# Recognizing the strand-rich surface of a PPC domain

A surface built largely from β-strands poses a mixed chemical problem. Hydrophobic side chains lie beside charged ones and exposed backbone groups, and a binder must cover the former without leaving the latter short of partners. The target here was a PPC domain-containing protein from the Parcubacteria group, and the binder was a helical miniprotein of 65 residues.

Target sequence: MQVIASHGNQFVFNLARGEELFETLLSWCKENNIAGATLTGLGAADELELAYYHLPTQTYERHQINEEVEILSLNGNLGTLKGEKMLHIHGVFGKRDLSTFGGHLFRLRVSGACEIHLTVLPAPLNRSFDEKTGLNLLCRM

Starting binder: SLEAYYKEALKGMTDEEAEALLNRLQKAIVASGYKDPDVIASLKAFMKALSKSDLKPKAYLQNFQ

Predicted structure:
């Protein structure tokens, strides 16, 4: 991954073919002591895992996609749970026939390139377990 | 209760053992077609007990936001 630009609290990254989005971004955020951040992105991927959260059962319905797709939109944040940094990302993707699909993103391997815009926050985004949803939601400190 | 059972079980687990159990519960839900109420209840109780523990399994941290 290359840092293409940085200014104040703004960073632009280019992830290369074969890099995994979560592992690569989390590694950089840990090395640079990023307290919290928001991010957006676009590019291309050839392997990803998406999910739909079924609230009544509090479970993810997971879908493995093993084909070339356009990354039309990534939206996410860097948070903290039990003192560990974590990424929460949803995405929208385009198939070869231009149909679109999306969901909660668990994993993504970059094919062509992936451009990430990251805005660093001055404080951590804390998460804690919410019994009503079964999810680790953003919470006040 | 199921939560109390998992609270006690977690005292003897590592992060890796808790990760393995979480993965097994999720696989069982998939195998049931998301329709087995006993496995669903088990996952809910395990997640609640895990949230109150000192354990930090990767799947819990990364996959439930």
């Amino acid at each position: 991954m290359q840092v293409i630009a940085s200014h104040g609290n703004q960073f632009v990254f280019n992830l290369a073919r074969g890099e995994e989005l979560f592992e690569t971004l989390l590694s950089w955020c840990k090395e640079n002591n990023i307290a919290g951040a928001t991010l957006t992105g676009l590019g291309a991927a050839d392997e990803l895992e998406l999910a739909y959260y079924h609230l009544p059962t509090q479970t993810y319905e997971r879908h493995q996609i093993n084909e070339e797709v356009e990354i039309l939109s990534l939206n996410g944040n860097l948070g903290t749970l039990k003192g560990e940094k974590m990424l929460h990302i949803h995405g929208v993707f385009g198939k070869r026939d231009l149909s679109t699909f999306g969901g909660h993103l668990f994993r993504l391997r970059v094919s062509g390139a992936c451009e990430i815009h990251l805005t660093v926050l001055p404080a951590p985004l804390n998460r804690s377990f919410d019994e009503k949803t079964g999810l680790n939601l953003l919470c006040r400190m | 209760s199921l939560e109390a059972y998992y609270k006690e079980a977690l005292k003897g687990m590592t992060d890796e053992e808790a990760e393995a159990l979480l993965n097994r519960l999720q696989k069982a839900i998939v195998a049931s077609g998301y329709k087995d109420p006993d496995v669903i209840a088990s996952l809910k109780a395990f997640m609640k007990a895990l949230s109150k523990s000192d354990l930090k399994p990767k799947a819990y941290l990364q996959n439930f936001q």

All structures and binding outcomes were computed, and none was tested by experiment.

In the starting model, binder helices 2 and 3 and the loop between them met the target stretch from T57 to E61. Helix 3 continued past target F129 and E131, the next loop gathered around target K82, and helix 4 and the tail reached target L81, M86 and N136. At each step a script mutated the parent sequence, meaning the best design so far, and the variant was compared with that parent.

## Helix 3 and the preceding loop

The first step, I29V/I40A, produced predicted binding equivalent to the parent's. Binder V29 still rested on target T59 and A40 on target T57, as the isoleucines had, while binder Q65 gained a contact with target R127. Smaller side chains apparently sufficed to reach these threonines, but offered no advantage, and the parent was kept.

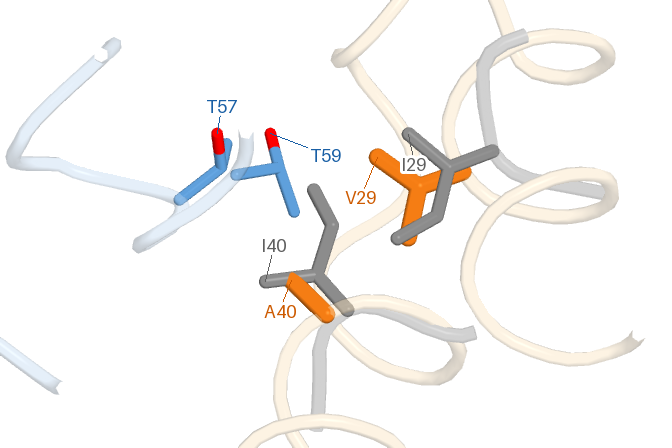
I29V/I40A beside target T57 and T59, with old side chains in gray, new ones in orange and target residues in blue. Each close-up shows one of several predicted models, with close polar atoms joined by dashes; a bond that most other predictions lack is treated as absent in the text.

L50Q rendered the binder far less sticky in the prediction. Binder L50, in helix 3, had hydrogen-bonded to target K82 through its backbone, and the variant yielded no reliable bound arrangement. Glutamine offers the same backbone, so the bond alone could not explain the result. The leucine side chain may have supported the local fold in a way that a polar amide could not.

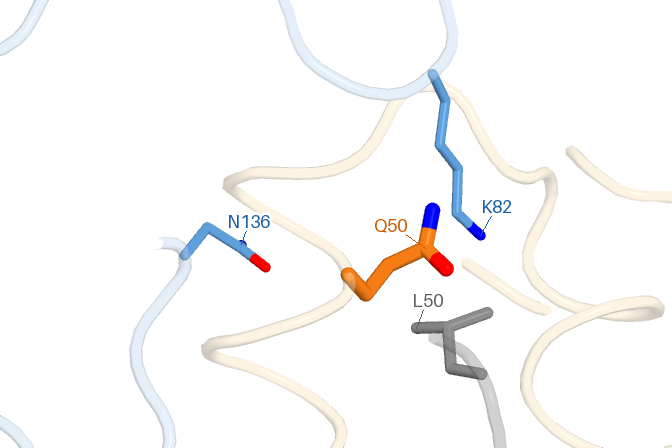
L50Q near target K82 and N136, with the variant laid onto the earlier design's pose.

Y34F brought a gain in predicted affinity. In the loop before helix 3, binder Y34 had lain against target E61, whereas F34 also reached H54, T57 and T59. Without a hydroxyl to keep solvated, the ring presumably settled more readily against these side chains. The far end of the binder adjusted too: N63 left target F106 and formed hydrogen bonds with the backbones of G134 and N136. Y34F entered the parent sequence.

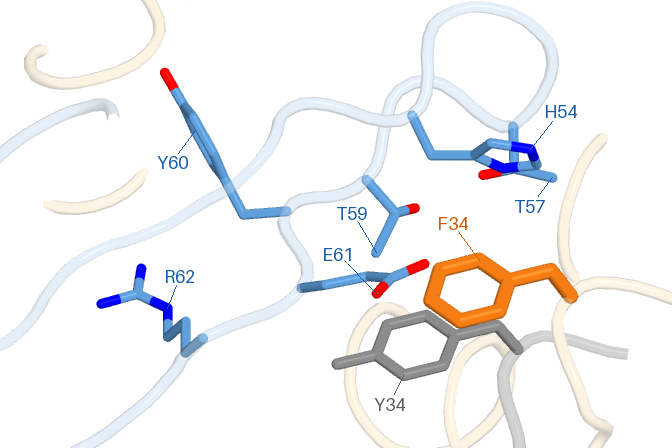
Y34F with target H54, T57, T59, Y60, E61 and R62.

L43H was classed as affinity-enhancing in the model. Binder L43, in helix 3, had only grazed target T57, Q58 and T59, but H43 lay firmly against Q58. A flat, polar imidazole plausibly suited this polar patch better than a branched hydrocarbon. The parent now carried Y34F/L43H.

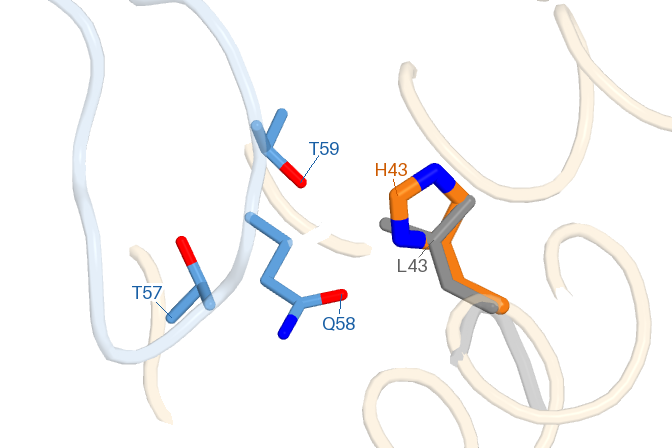
L43H beside target T57, Q58 and T59.

## The C-terminal segment and the supporting helices

Adding F64Q was predicted to make no real difference to binding. In the binder's tail, F64 had touched target M86, H88, H104, R127 and N136. Q64 retained H88 and R127, along with the backbone hydrogen bond to target Y60. The ring's additional contacts therefore seemed to contribute little in this parent, which remained unchanged.

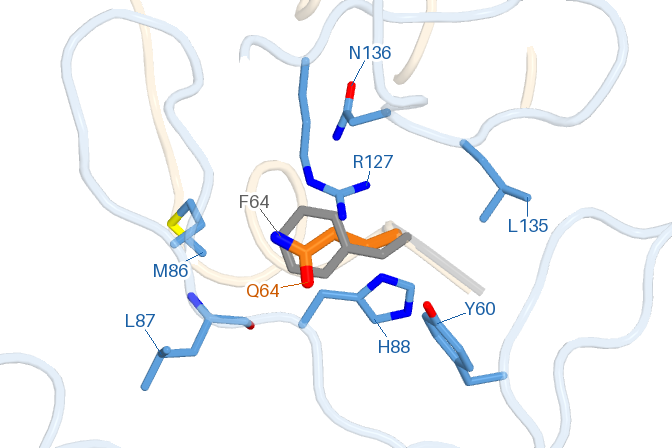
F64Q among target Y60, M86, L87, H88, R127, L135 and N136.

I40M/S51L was expected to weaken the complex severely. Both positions lay in helix 3, where binder I40 had touched target T57 and S51 had sat against target F129. The variant could not be placed on the target with confidence. A longer methionine or a bulkier leucine may have crowded the helix away from the surface, but their effects could not be separated.

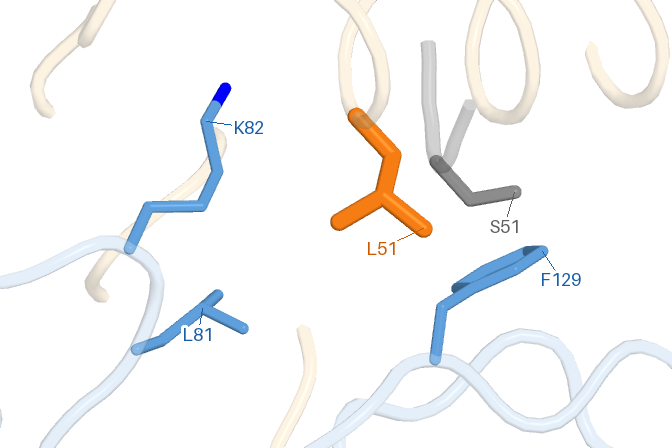
The S51L mutation of the pair, near target L81, K82 and F129.

L21Y produced essentially the same predicted binding as the parent. Neither leucine nor tyrosine at this helix 2 position kept a steady hold on the target. Elsewhere, binder H43 and K56 gained hydrogen bonds to the target backbone while N63 and F64 lost hydrogen bonds, changes that may have offset one another. The mutation was not retained.

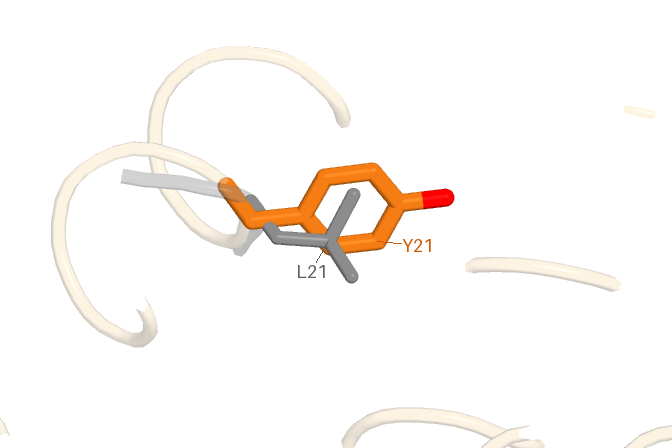
L21Y, with no target residue close enough to be drawn.

Y60D/L61F left the binder less sticky in the model. In helix 4, binder Y60 had covered target K82 and F129 and hydrogen-bonded to N136 through both side chain and backbone. D60 kept only the backbone bond. Binder F61 stayed on target L81 and E84, exchanging M86 for K82. Replacing a broad aromatic face with a short carboxylate was a plausible cause, although the phenylalanine could also have contributed.

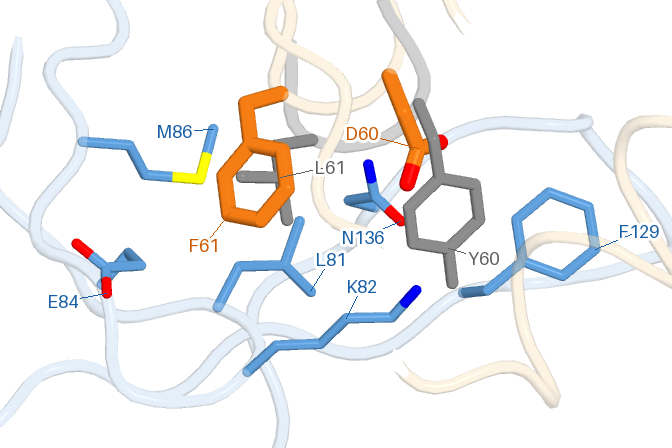
Y60D/L61F with target L81, K82, E84, M86, F129 and N136.

I29F/K56N gave a large loss in predicted affinity. Binder F29 touched target T57 and T59, as I29 had, but binder F34 lost its contacts with H54 and T57, perhaps displaced by the new ring. In the loop after helix 3, N56 hydrogen-bonded to target K82 but, being neutral, could not preserve the salt bridge from binder K56 to target E84. Either change could have been costly.

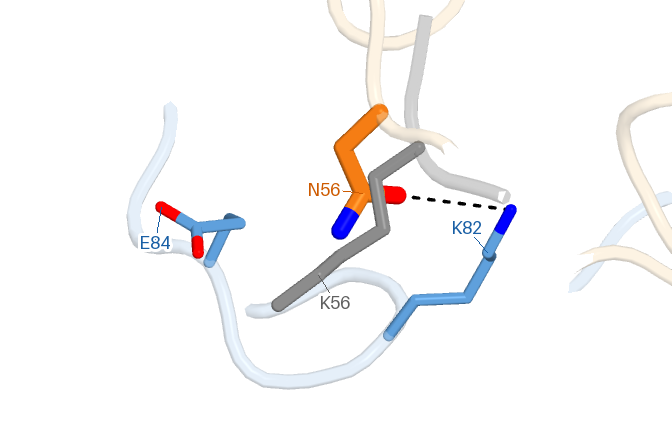
The K56N mutation of the pair, beside target K82 and E84.

## The Q58 patch and the end of helix 4

H43Y fell into the affinity-reducing class in the prediction. Binder H43 had rested on target Q58, whereas Y43 lay on T59, and binder Q26 and F34 both lost contact with that threonine. The larger ring appeared to take up room that its neighbours had used. Histidine thus fared better than either leucine or tyrosine, suggesting that size mattered along with polarity.

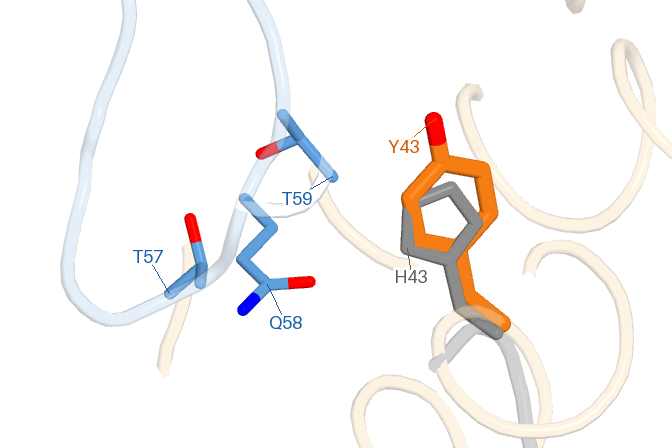
H43Y beside target T57, Q58 and T59.

Introducing K44N was predicted to make binding much weaker. From helix 3, binder K44 had extended along target T57 and Q58 and hydrogen-bonded to the backbone of P56. N44 made no such bond and only brushed T57 and Q58. Asparagine can donate hydrogen bonds, but it was probably too short to deliver one here.

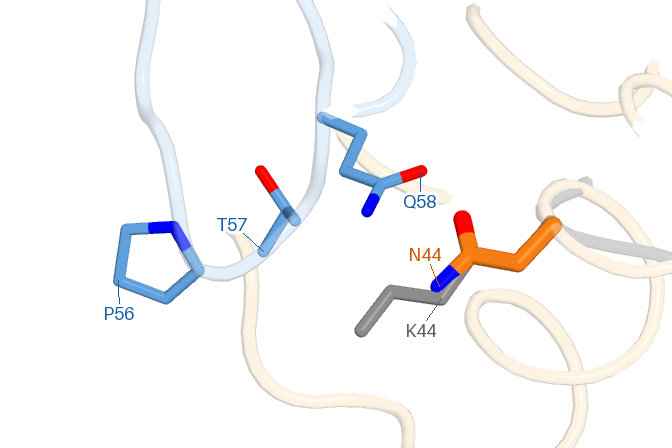
K44N near target P56, T57 and Q58.

E19D/N63D was expected to strengthen the complex. Binder position 19, in helix 2, had no lasting target contact with either residue. In helix 4, binder N63 had bonded to the backbones of target G134 and N136. D63 instead formed a salt bridge with target R62, touched F106 and made a backbone hydrogen bond to target Y60. Binder F64 shifted away from target M86 and H88, while binder H43 and K56 gained bonds to the target backbone. The new charge pair was an attractive explanation, though this step alone could not establish it. Both mutations joined the parent sequence.

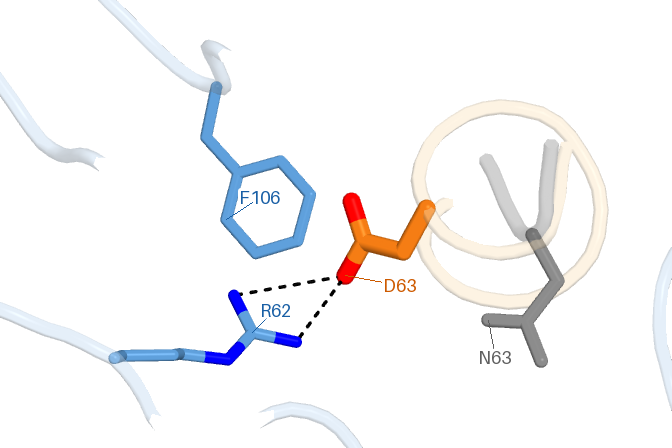
The N63D mutation of the pair with target R62 and F106, the old binder being laid onto the new pose.

K44L produced far looser predicted binding. Binder L44 still touched target Q58, but lost the lysine's contact with T57 and its hydrogen bond to the P56 backbone. A hydrocarbon side chain could evidently mimic part of the lysine stem, but had nothing to offer a backbone carbonyl.

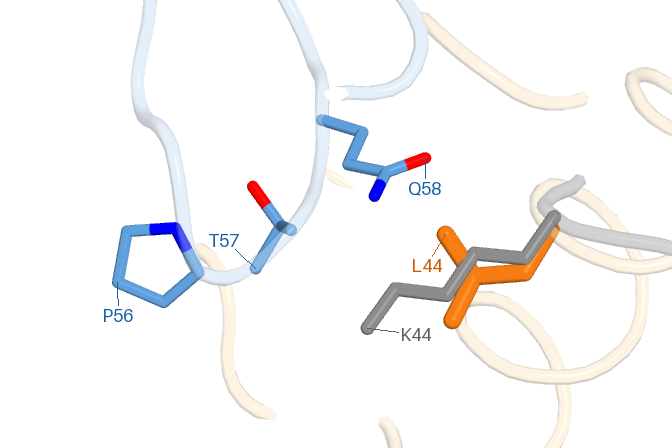
K44L near target P56, T57 and Q58.

The reversion D63N made the binder less sticky in the model. Binder N63 returned to the backbones of target G134 and N136, and the salt bridge with R62 disappeared. Because D19 remained in place, this comparison isolated the benefit of aspartate at position 63. The two side chains are nearly the same size, so charge was the likely distinction, and D63 was kept.

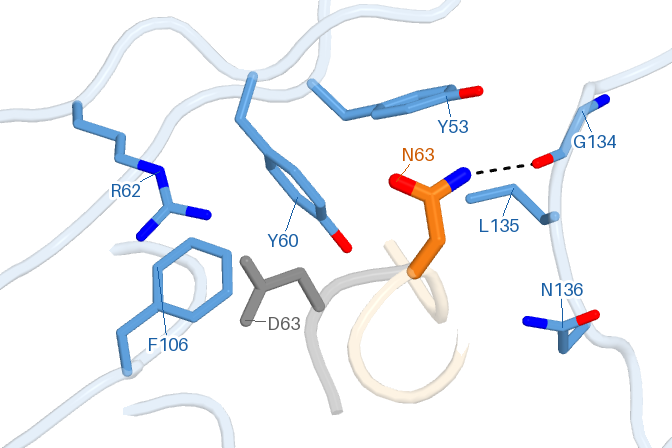
D63N among target Y53, Y60, R62, F106, G134, L135 and N136.

## The periphery and the two ends of helix 3

K7R brought no appreciable change in predicted affinity. Neither residue at this helix 1 position engaged the target consistently, and the exchange preserved the positive charge. The parent kept its lysine.

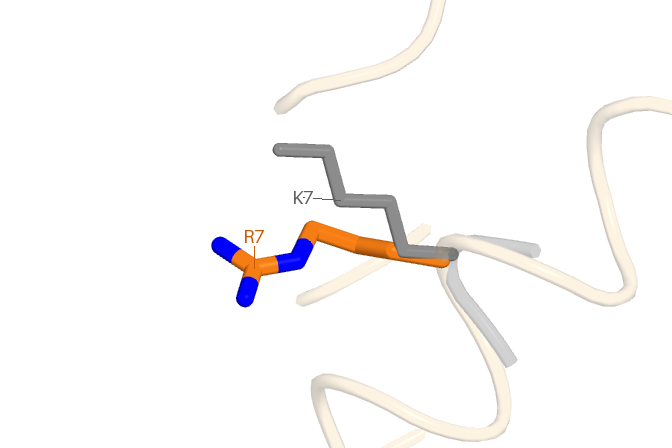
K7R, with no target residue close enough to be drawn.

L21Y/P37E was classed as strongly affinity-reducing in the model. Neither binder position made steady target contact before or after, yet the binder shifted on the surface. Its H43 lost the bond to the target Q58 backbone, and its Y60 lost packing against target L81 and N136. L21Y alone had been neutral in an earlier parent, which cast suspicion on P37E without proving it responsible. Proline may have helped to define the start of helix 3.

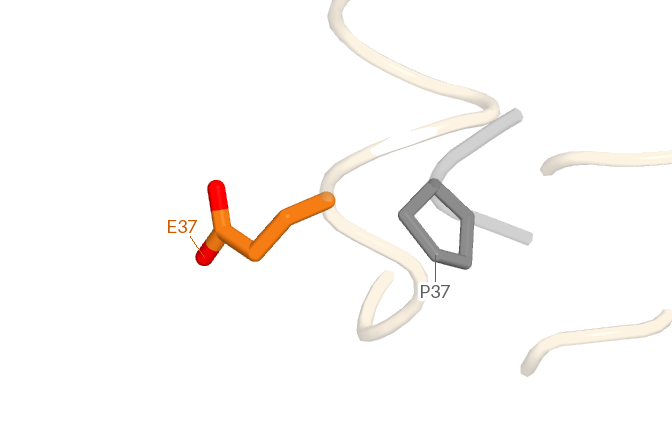
The P37E mutation of the pair, with no target residue close enough to be drawn.

Adding L55A was predicted to leave binding about the same. In the loop after helix 3, binder A55 maintained the backbone hydrogen bond that L55 had made to target K82, consistent with an interaction that needed no large side chain. Binder Q65 gained contact with target H104, and binder Y60 lost packing on target N136. The parent was retained.

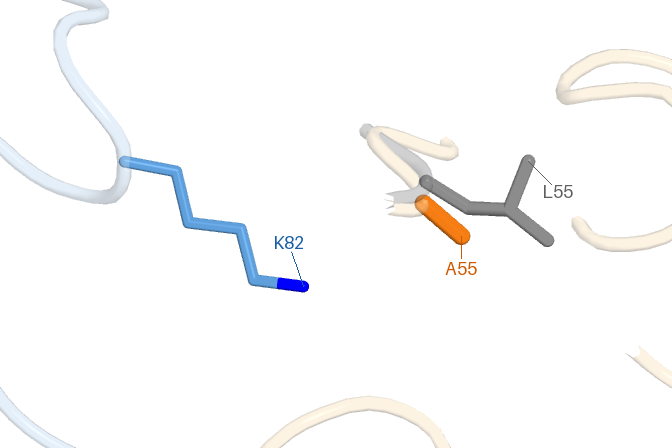
L55A beside target K82.

K44I was expected to weaken the complex. Like leucine, binder I44 touched target Q58 but lost T57 and the bond to the P56 backbone. Farther along the binder, K52 replaced K48 as the salt-bridge partner of target E131. The contacts did not clearly explain why the penalty was smaller than with leucine or asparagine, but every replacement had lost the P56 bond and fared worse than lysine.

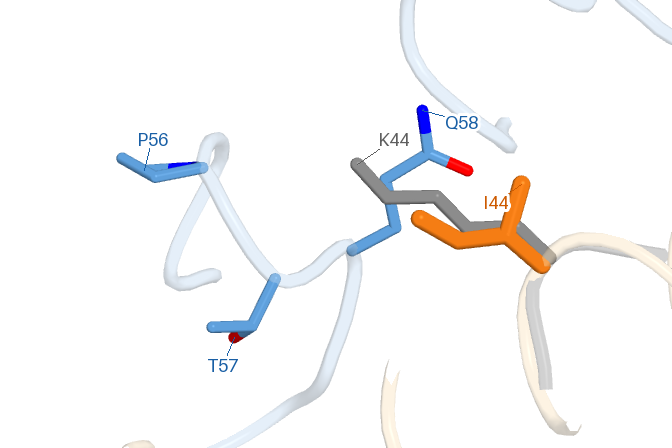
K44I near target P56, T57 and Q58.

## What the site asked of a binder

The best design carried E19D/Y34F/L43H/N63D. Its interface was modelled with confidence, and its predicted binding was far better than that of the starting design.

Final binder: SLEAYYKEALKGMTDEEADALLNRLQKAIVASGFKDPDVIASHKAFMKALSKSDLKPKAYLQDFQ

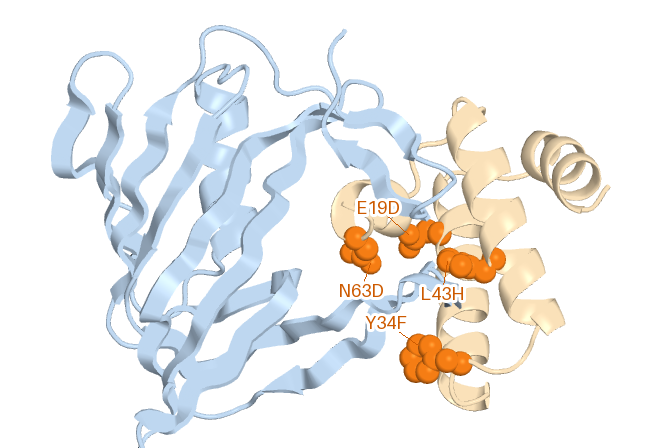
The final complex, with the target in pale blue, the binder in pale orange and side chains that differ from the start as orange spheres.

The predictions favored phenylalanine over tyrosine at binder position 34, against target H54, T57, T59 and E61, and a compact polar ring, histidine, at 43 beside target Q58. Position 44 called for the long reach and hydrogen-bond donor of lysine, directed at the target P56 backbone. Position 63 called for a carboxylate facing target R62. There was no separate evidence that D19 helped.

Between these sites, the favored design held target K82 with backbone groups from binder L50, S53 and L55, and covered target F129 with M47, K48, S51 and Y60. It paired binder K48 with target E131 and binder K56 with target E84, and set binder Y60 and L61 against target L81. Most of this support was untested or mutated only in pairs, so individual contributions remained uncertain.

The models tolerated smaller residues at binder positions 29, 40 and 55, glutamine at 64, and the single mutations at 7 and 21. They disfavored glutamine at 50, tyrosine at 43, and short or purely hydrophobic residues at 44. They also argued against I40M/S51L, Y60D/L61F, I29F/K56N and L21Y/P37E, the last of which showed that positions away from the target could still disturb the predicted complex.